Design review of a minibinder against a DUF4267 domain-containing protein

The target was a DUF4267 domain-containing protein from Thermoleophilaceae bacterium.

Target sequence: MPSTRTLTTAFALSRLLFGVGLIAAPNKLSARWIGEDGERGPVQVIIRGLGARDIALSAGALACLRNDDQLAIWLAGAIVADLTDVASIFAPPASQLPDNARLGTVLLGGGAAAAGAALLSRVKG

Starting binder sequence: DFFELFRLTFVTNVLIVAVVKADEDDDEDGEEIVEDAVEGLKAFDDDVDDEEIEEFKDSFRAAAA

In silico complex, binder last:
Amino acid sequence: MPSTRTLTTAFALSRLLFGVGLIAAPNKLSARWIGEDGERGPVQVIIRGLGARDIALSAGALACLRNDDQLAIWLAGAIVADLTDVASIFAPPASQLPDNARLGTVLLGGGAAAAGAALLSRVKG
Amino acid sequence: DFFELFRLTFVTNVLIVAVVKADEDDDEDGEEIVEDAVEGLKAFDDDVDDEEIEEFKDSFRAAAA
């Protein structure tokens, strides 16, 4: 059975990689999420900010792997961010979104929130 | 490119949930999580094939063992 630290490291590294992707290629990573709007400059400013959010959450968790109290704070922050992503994809009408945008967001954001919650439960004992 | 990052991130998150659940309750609960995740992945990502799916399932079994 992998340790909680191993699982948390994997969680954080995958989020870090995704965040880097959002900064490096905002249009490509957003095409299935928000469609043509991902090609617009102002939208890419926002997407890169989202990437920076994911990097910051990842770095915080990695910096606190040996401190359960501090790690729990970073995991809770990640859960809030992920659940906000999921809730937000349901705010606009489906007709304004690419096909499968809601499915992809629920899978990725919901999956990340569930993983964060599982890790949080292990950290708090 | 996008689908590769999606698959890596999604599979990683599902494995975490499934392994923790298998450790807390039993392997059957973890396997249900993996099976539900496979259904979602197939619905979203047309390019995933049976070989990738079996590798994902094998990763869960190895981690849960």

However plausible they seem, the structures and binding effects described here were computed, not measured.

Round 1 made the mutation L5I in the starting design, which served as the first reference. Binder L5, in helix 1, rested against target L17, F18 and L29. In predicted binding, L5I against the reference was a tie. Isoleucine kept only the contact with target F18, which suggested that the longer reach of leucine was not essential here. The mutation was not kept.

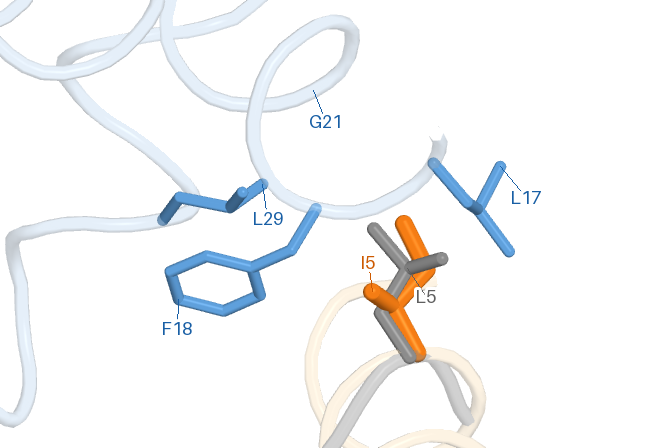
L5I beside target L17, F18 and L29, with the old side chain in gray, the new one in orange and target residues in blue. Dashes in these pictures mark polar contacts in a single prediction; the text follows the consensus of the predictions, so the two can differ.

Round 2 combined L8V and I16Y in helix 1. Binder L8 only grazed target L17, while I16 sat among target L7, F11, A115 and L119. The pair was predicted to weaken affinity for the target severely, and was dropped. The variant could not be placed on the target with confidence. A bulky, polar-tipped tyrosine may have fitted poorly in the hydrophobic site around position 16, although L8V could also have contributed.

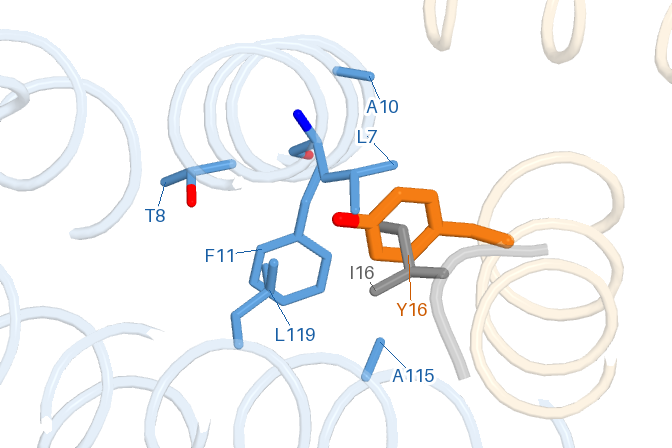
I16Y among target L7, F11, A115 and L119.

Round 3 paired I16M with V20Y. Binder I16 again started against target L7, F11, A115 and L119, and V20, one helical turn along, lay on target A118 and R122. Predicted affinity after these mutations was greatly reduced, so the reference stood. No reliable bound arrangement emerged from which to read contacts. Both mutations replaced a compact, branched side chain with a longer one, and either might have kept helix 1 from lying close to the target.

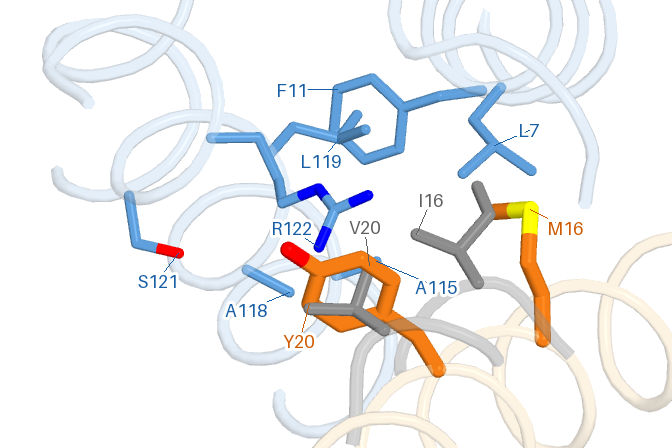
I16M and V20Y overlaid on the earlier design's pose, near target L7, F11, A115, A118, L119 and R122.

Round 4 tested A65L at the binder's C-terminus, where alanine brushed target M1. The mutation rendered the modelled binder neither more nor less potent at binding, and was not adopted. Leucine found no lasting partner on the target, probably because a loose chain end did little to hold it in place.

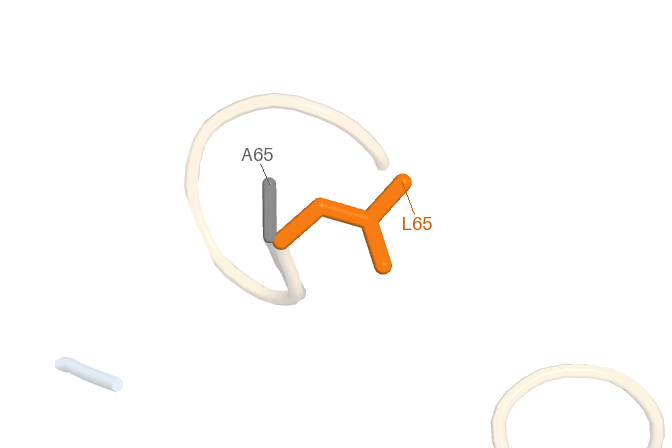
A65L, with no target residue close enough to be drawn.

Round 5 introduced L5M and E24H. Binder L5 touched target L17, F18 and L29, and E24, at the far end of helix 1, just reached target S121. With both made, the binder was expected to grip the target about as tightly as the reference did. Methionine held target L17 and F18 but not L29, histidine made no steady contact, and binder V19 moved from target M1 to P2. Position 5 again appeared tolerant of a similarly sized hydrophobic residue. Neither mutation was retained.

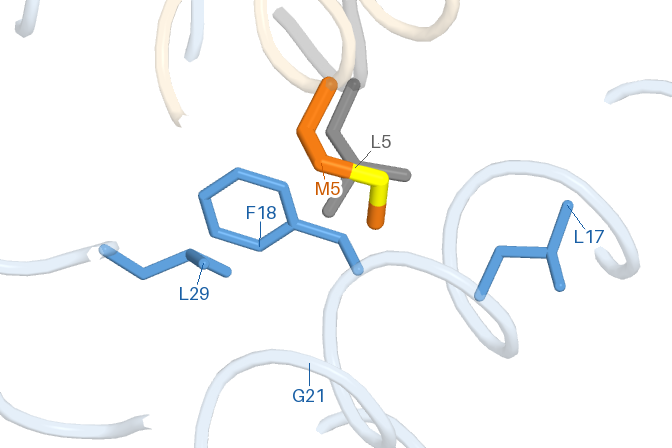
L5M beside target L17, F18 and L29.

Round 6 made F6V and V20D. Binder F6 lay against target G104, L107 and L108, and V20 against target A118 and R122. In predicted binding, the advantage went to the reference, which stayed. V6 only skimmed target F18 and L108, while D20 kept target A118 and formed a salt bridge with R122. Among other shifts, binder L5 lost target F18, and binder F44 lost target L103 while gaining a backbone hydrogen bond to target R32. Valine may have been too short to pack well, or a charge may have been costly beside the nonpolar surface at position 20. The salt bridge did not make up the difference.

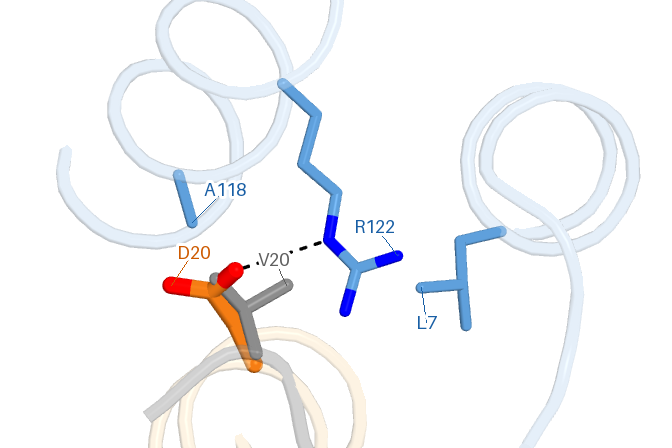
V20D near target L7, A118 and R122.

Round 7 joined T9I to E24Q. Binder T9 touched target L108, and E24 had marginal contact with target S121. The pair was predicted to leave affinity as it was, and was set aside. I9 reached target S14 and F18 as well as L108, and Q24 formed a hydrogen bond to target S121. The contacts did not explain why these additions brought no gain.

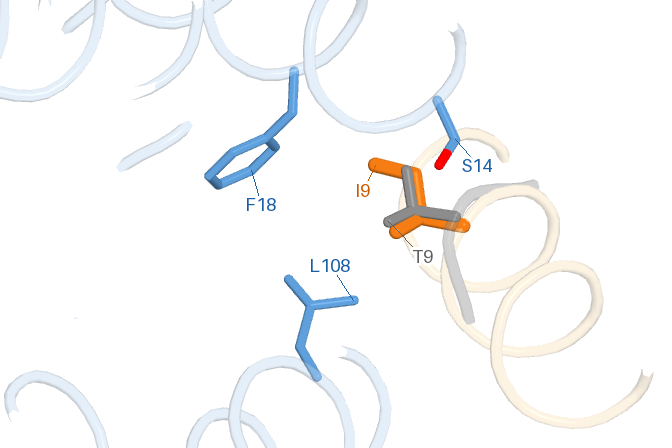
T9I beside target S14, F18 and L108.

Round 8 tried L41I in helix 2 and A64M in helix 3. Binder L41 lightly touched target L107, as A64 did target M1. Computed affinity after the mutations was reduced, and both were discarded. Neither new side chain held a steady contact, and target P2 lost binder A63 while picking up V19. Isoleucine, which branches next to the backbone, suits a helix less well than leucine and may have disturbed helix 2, but its effect was not separated from that of A64M.

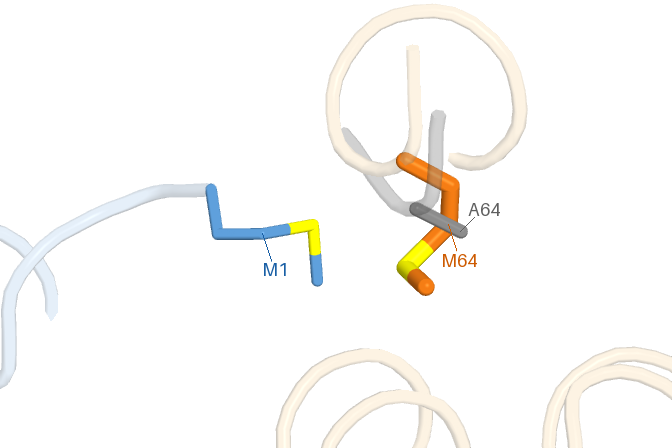
A64M near target M1.

Round 9 made V20I alone, at the valine that rested on target A118 and R122. The mutation rendered the binder more potent in predicted binding, and the variant became the reference. Isoleucine kept those partners and extended to target L7 and L119, while binder E24 gained a salt bridge with target R122. One extra carbon probably filled spare hydrophobic space while preserving the branched shape of valine.

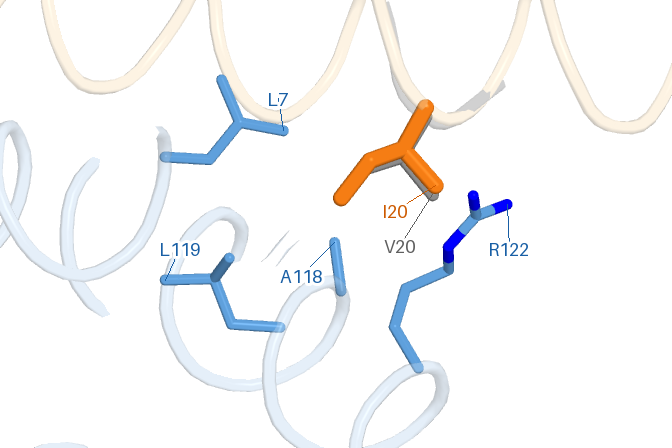
V20I among target L7, A118, L119 and R122.

Round 10 added D46P and A63L to the I20 design. Binder D46 lay in a loop with no steady target contact, and A63, in helix 3, touched target P2. Once these were made, the binder was expected to grip more tightly than the reference did, and both were carried forward. P46 still had no steady partner and L63 still lay on target P2, so the contacts offered no clear explanation. Proline may have stiffened the loop, or leucine may have covered target P2 more fully.

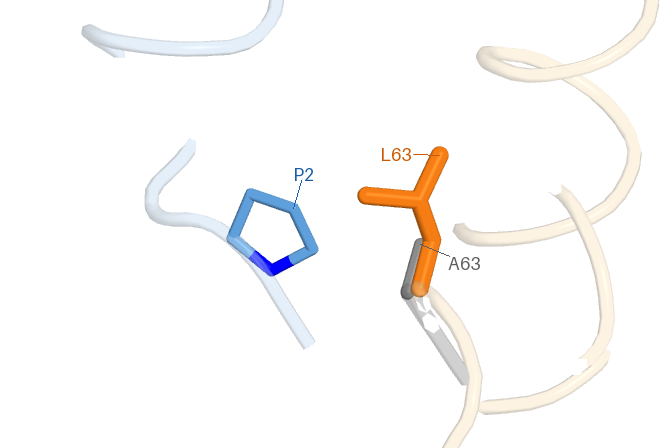
A63L beside target P2.

Round 11 combined F6T with L41I. Binder F6 covered target G104, L107 and L108, and L41 grazed target L107. Set against the reference, the variant came off worse in predicted binding and was not kept. T6 met target F18 and L108, and I41 had no lasting contact. New contacts appeared, including a hydrogen bond from binder T9 to the backbone of target S14, but binder I16 lost target L7 and binder F44 lost target N100 and L103. Like valine, threonine may have been too short for position 6. However, L41I had also appeared in a losing pair, so either could have been responsible.

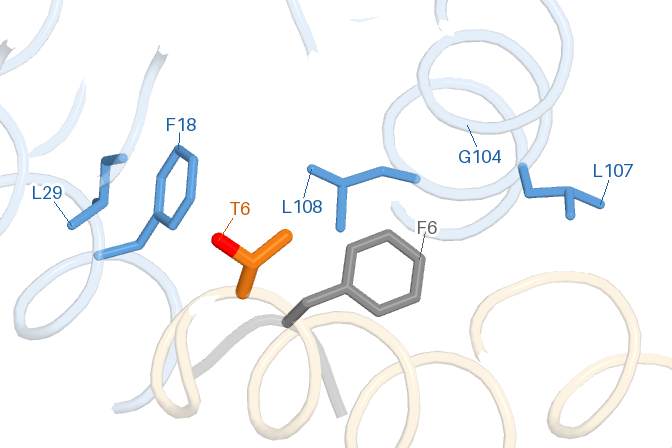
F6T near target F18, L29, G104, L107 and L108.

Round 12 tested I20M and L63I. Binder I20 nestled among target L7, A118, L119 and R122, and L63 lay on target P2. The pair was predicted to weaken affinity sharply, leaving the reference in place. Both new residues touched the same partners as the old ones, so the contacts did not account for the loss. Flexible methionine may have fitted less snugly than isoleucine, or the altered branching at position 63 may have strained helix 3.

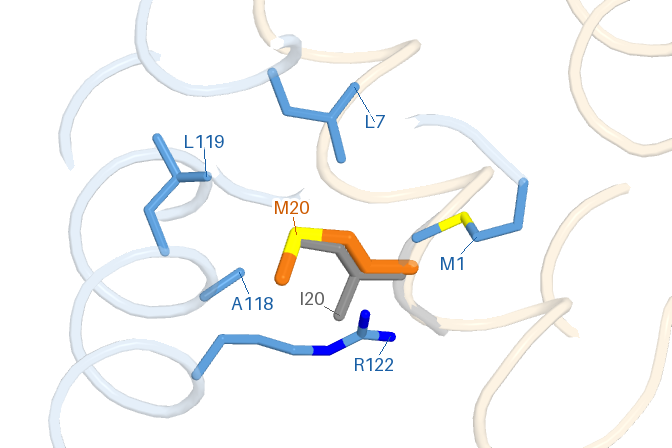
I20M among target M1, L7, A118, L119 and R122.

Round 13 made F6L and T9Y, about one turn apart on helix 1. Binder F6 lay on target G104, L107 and L108, and T9 on target L108. Predicted affinity after the pair was improved, and this design became the reference. L6 turned to target F18 and L29, while Y9 spread across target S14, R15 and F18. Binder F2 exchanged target R32 for K28, and binder F44 picked up target R32. Leucine, longer than valine or threonine, may have preserved enough hydrophobic packing while leaving room for the tyrosine ring to cover more surface. Neither mutation was tested alone, so the credit belonged to the pair.

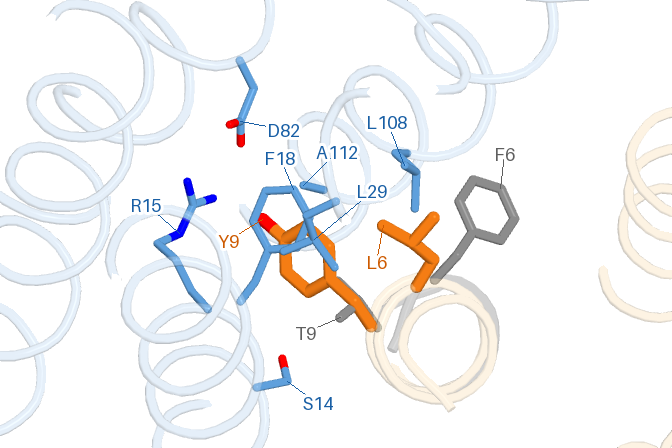
T9Y and F6L near target S14, R15, F18, L29 and L108.

Round 14 introduced D29L in binder helix 2, where the aspartate had no steady contact with the target. The mutation rendered the modelled binder far less potent at binding, and was rejected. The leucine did not engage the target either. Elsewhere, binder E24 lost its salt bridge with target R122, binder F44 traded target N100 and L103 for L108, and binder V19 gained target P2. The effect was presumably indirect, perhaps because the aspartate had helped to stabilize helix 2 and its position beside helix 1.

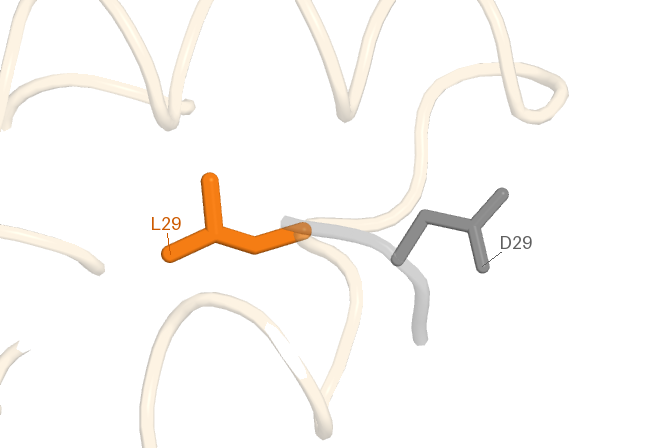
Binder D29L, with the old binder overlaid on the new pose and no target residue close enough to be drawn.

Round 15 made F44W alone in helix 2. Binder F44 touched target R32, N100, L103, G104 and L107. With tryptophan in place, the binder was predicted to hold the target more tightly than the reference did, and the mutation was kept. W44 retained target L103, G104 and L107, gave up R32 and N100, and reached L108. Binder L6 and Y9 also gained contact with target L108. The larger ring plausibly suited the space over target G104, which has no side chain, and helped close a hydrophobic cluster around L108.

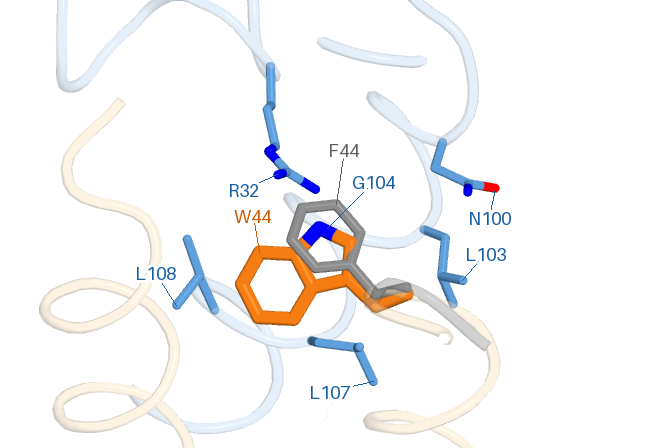
F44W near target R32, N100, L103, G104, L107 and L108.

Round 16 paired E24R with A65F. Binder E24 formed a salt bridge with target R122, and A65 brushed target M1. In predicted binding, the advantage lay heavily with the reference, which was retained. The variant had no dependable placement on the target. Putting a positive charge beside target R122 likely turned attraction into repulsion. The earlier tolerance of leucine at position 65 made E24R the stronger suspect, though it did not clear phenylalanine.

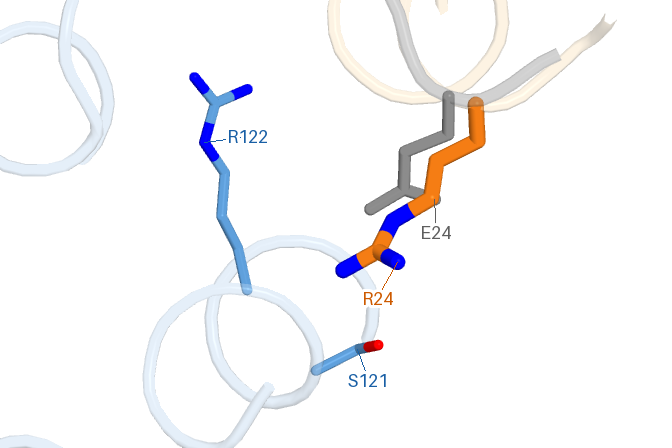
E24R near target S121 and R122.

Round 17 tested A64T in helix 3, where the alanine by then had no steady target contact. The mutation was predicted to leave affinity unchanged and was not carried forward. Threonine found no partner either, consistent with a modest change outside the interface.

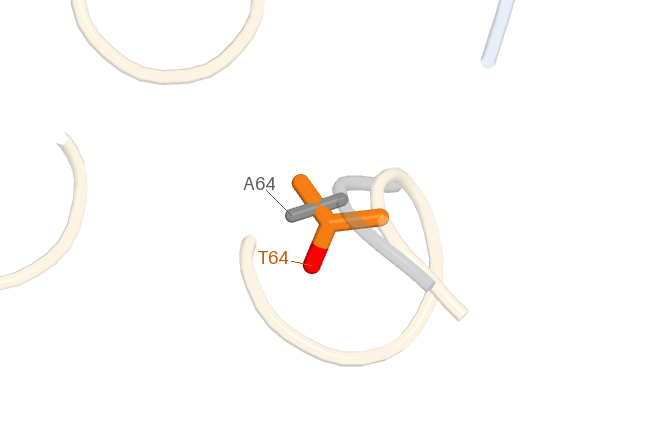
A64T, with no target residue near enough to be shown.

Round 18 combined D1E and I16F. Binder D1 had no lasting contact with the target, while I16 sat against target F11, A115 and L119. Computed affinity after the pair was greatly reduced, and the reference stood. No trustworthy bound structure was obtained. Since D1E was a conservative change at the chain's tip, crowding by the phenylalanine ring was the likelier cause. That reading agreed with the tyrosine and methionine variants at position 16, although each also carried a second mutation.

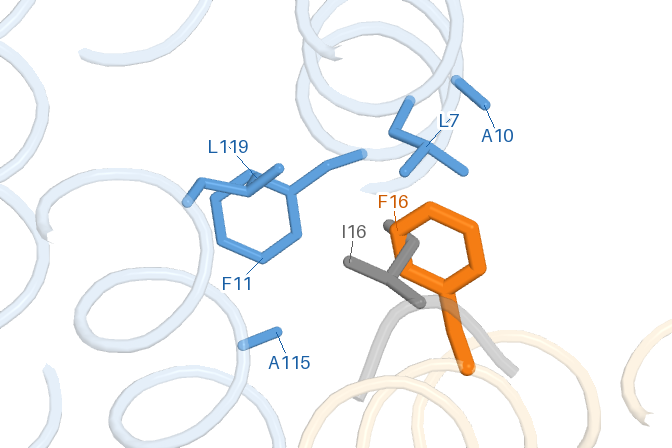
I16F among target L7, A10, F11, A115 and L119.

The best design overall was the one from round 15, carrying F6L, T9Y, V20I, F44W, D46P and A63L. It was predicted to bind far better than the starting design, and its interface was modelled with confidence.

Final binder sequence: DFFELLRLYFVTNVLIVAVIKADEDDDEDGEEIVEDAVEGLKAWDPDVDDEEIEEFKDSFRALAA

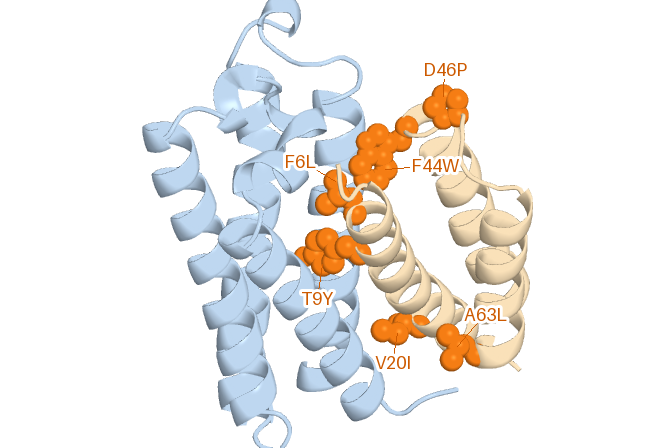
The whole final complex, with the target in pale blue, the binder in pale orange and side chains that differ from the start as orange spheres.

The predictions favored a largely hydrophobic face on binder helix 1, supported by helix 2. Isoleucine was preferred at position 16, against target F11, A115 and L119, and at position 20, against target L7, A118, L119 and R122. Leucine at 6 and tyrosine at 9 worked as a pair around target F18 and L108, next to tryptophan at 44 over target L103, G104, L107 and L108. The binder's acidic D23 and E24 complemented target R122, and proline at 46 was favored together with leucine at 63. Position 5 accepted several medium-sized hydrophobic residues. Binder F2, F3, F10, T12, N13, V17 and V19 also lined the interface but, like D23, were never varied.

The predictions disfavored replacing binder D29 with leucine, even though it made no steady target contact. On the less certain evidence of paired mutations, they also argued against aromatic residues or methionine at 16, tyrosine, methionine or aspartate at 20, valine or threonine at 6, arginine at 24, and isoleucine at 41 or 63. Larger side chains at 64 and 65 brought no predicted benefit.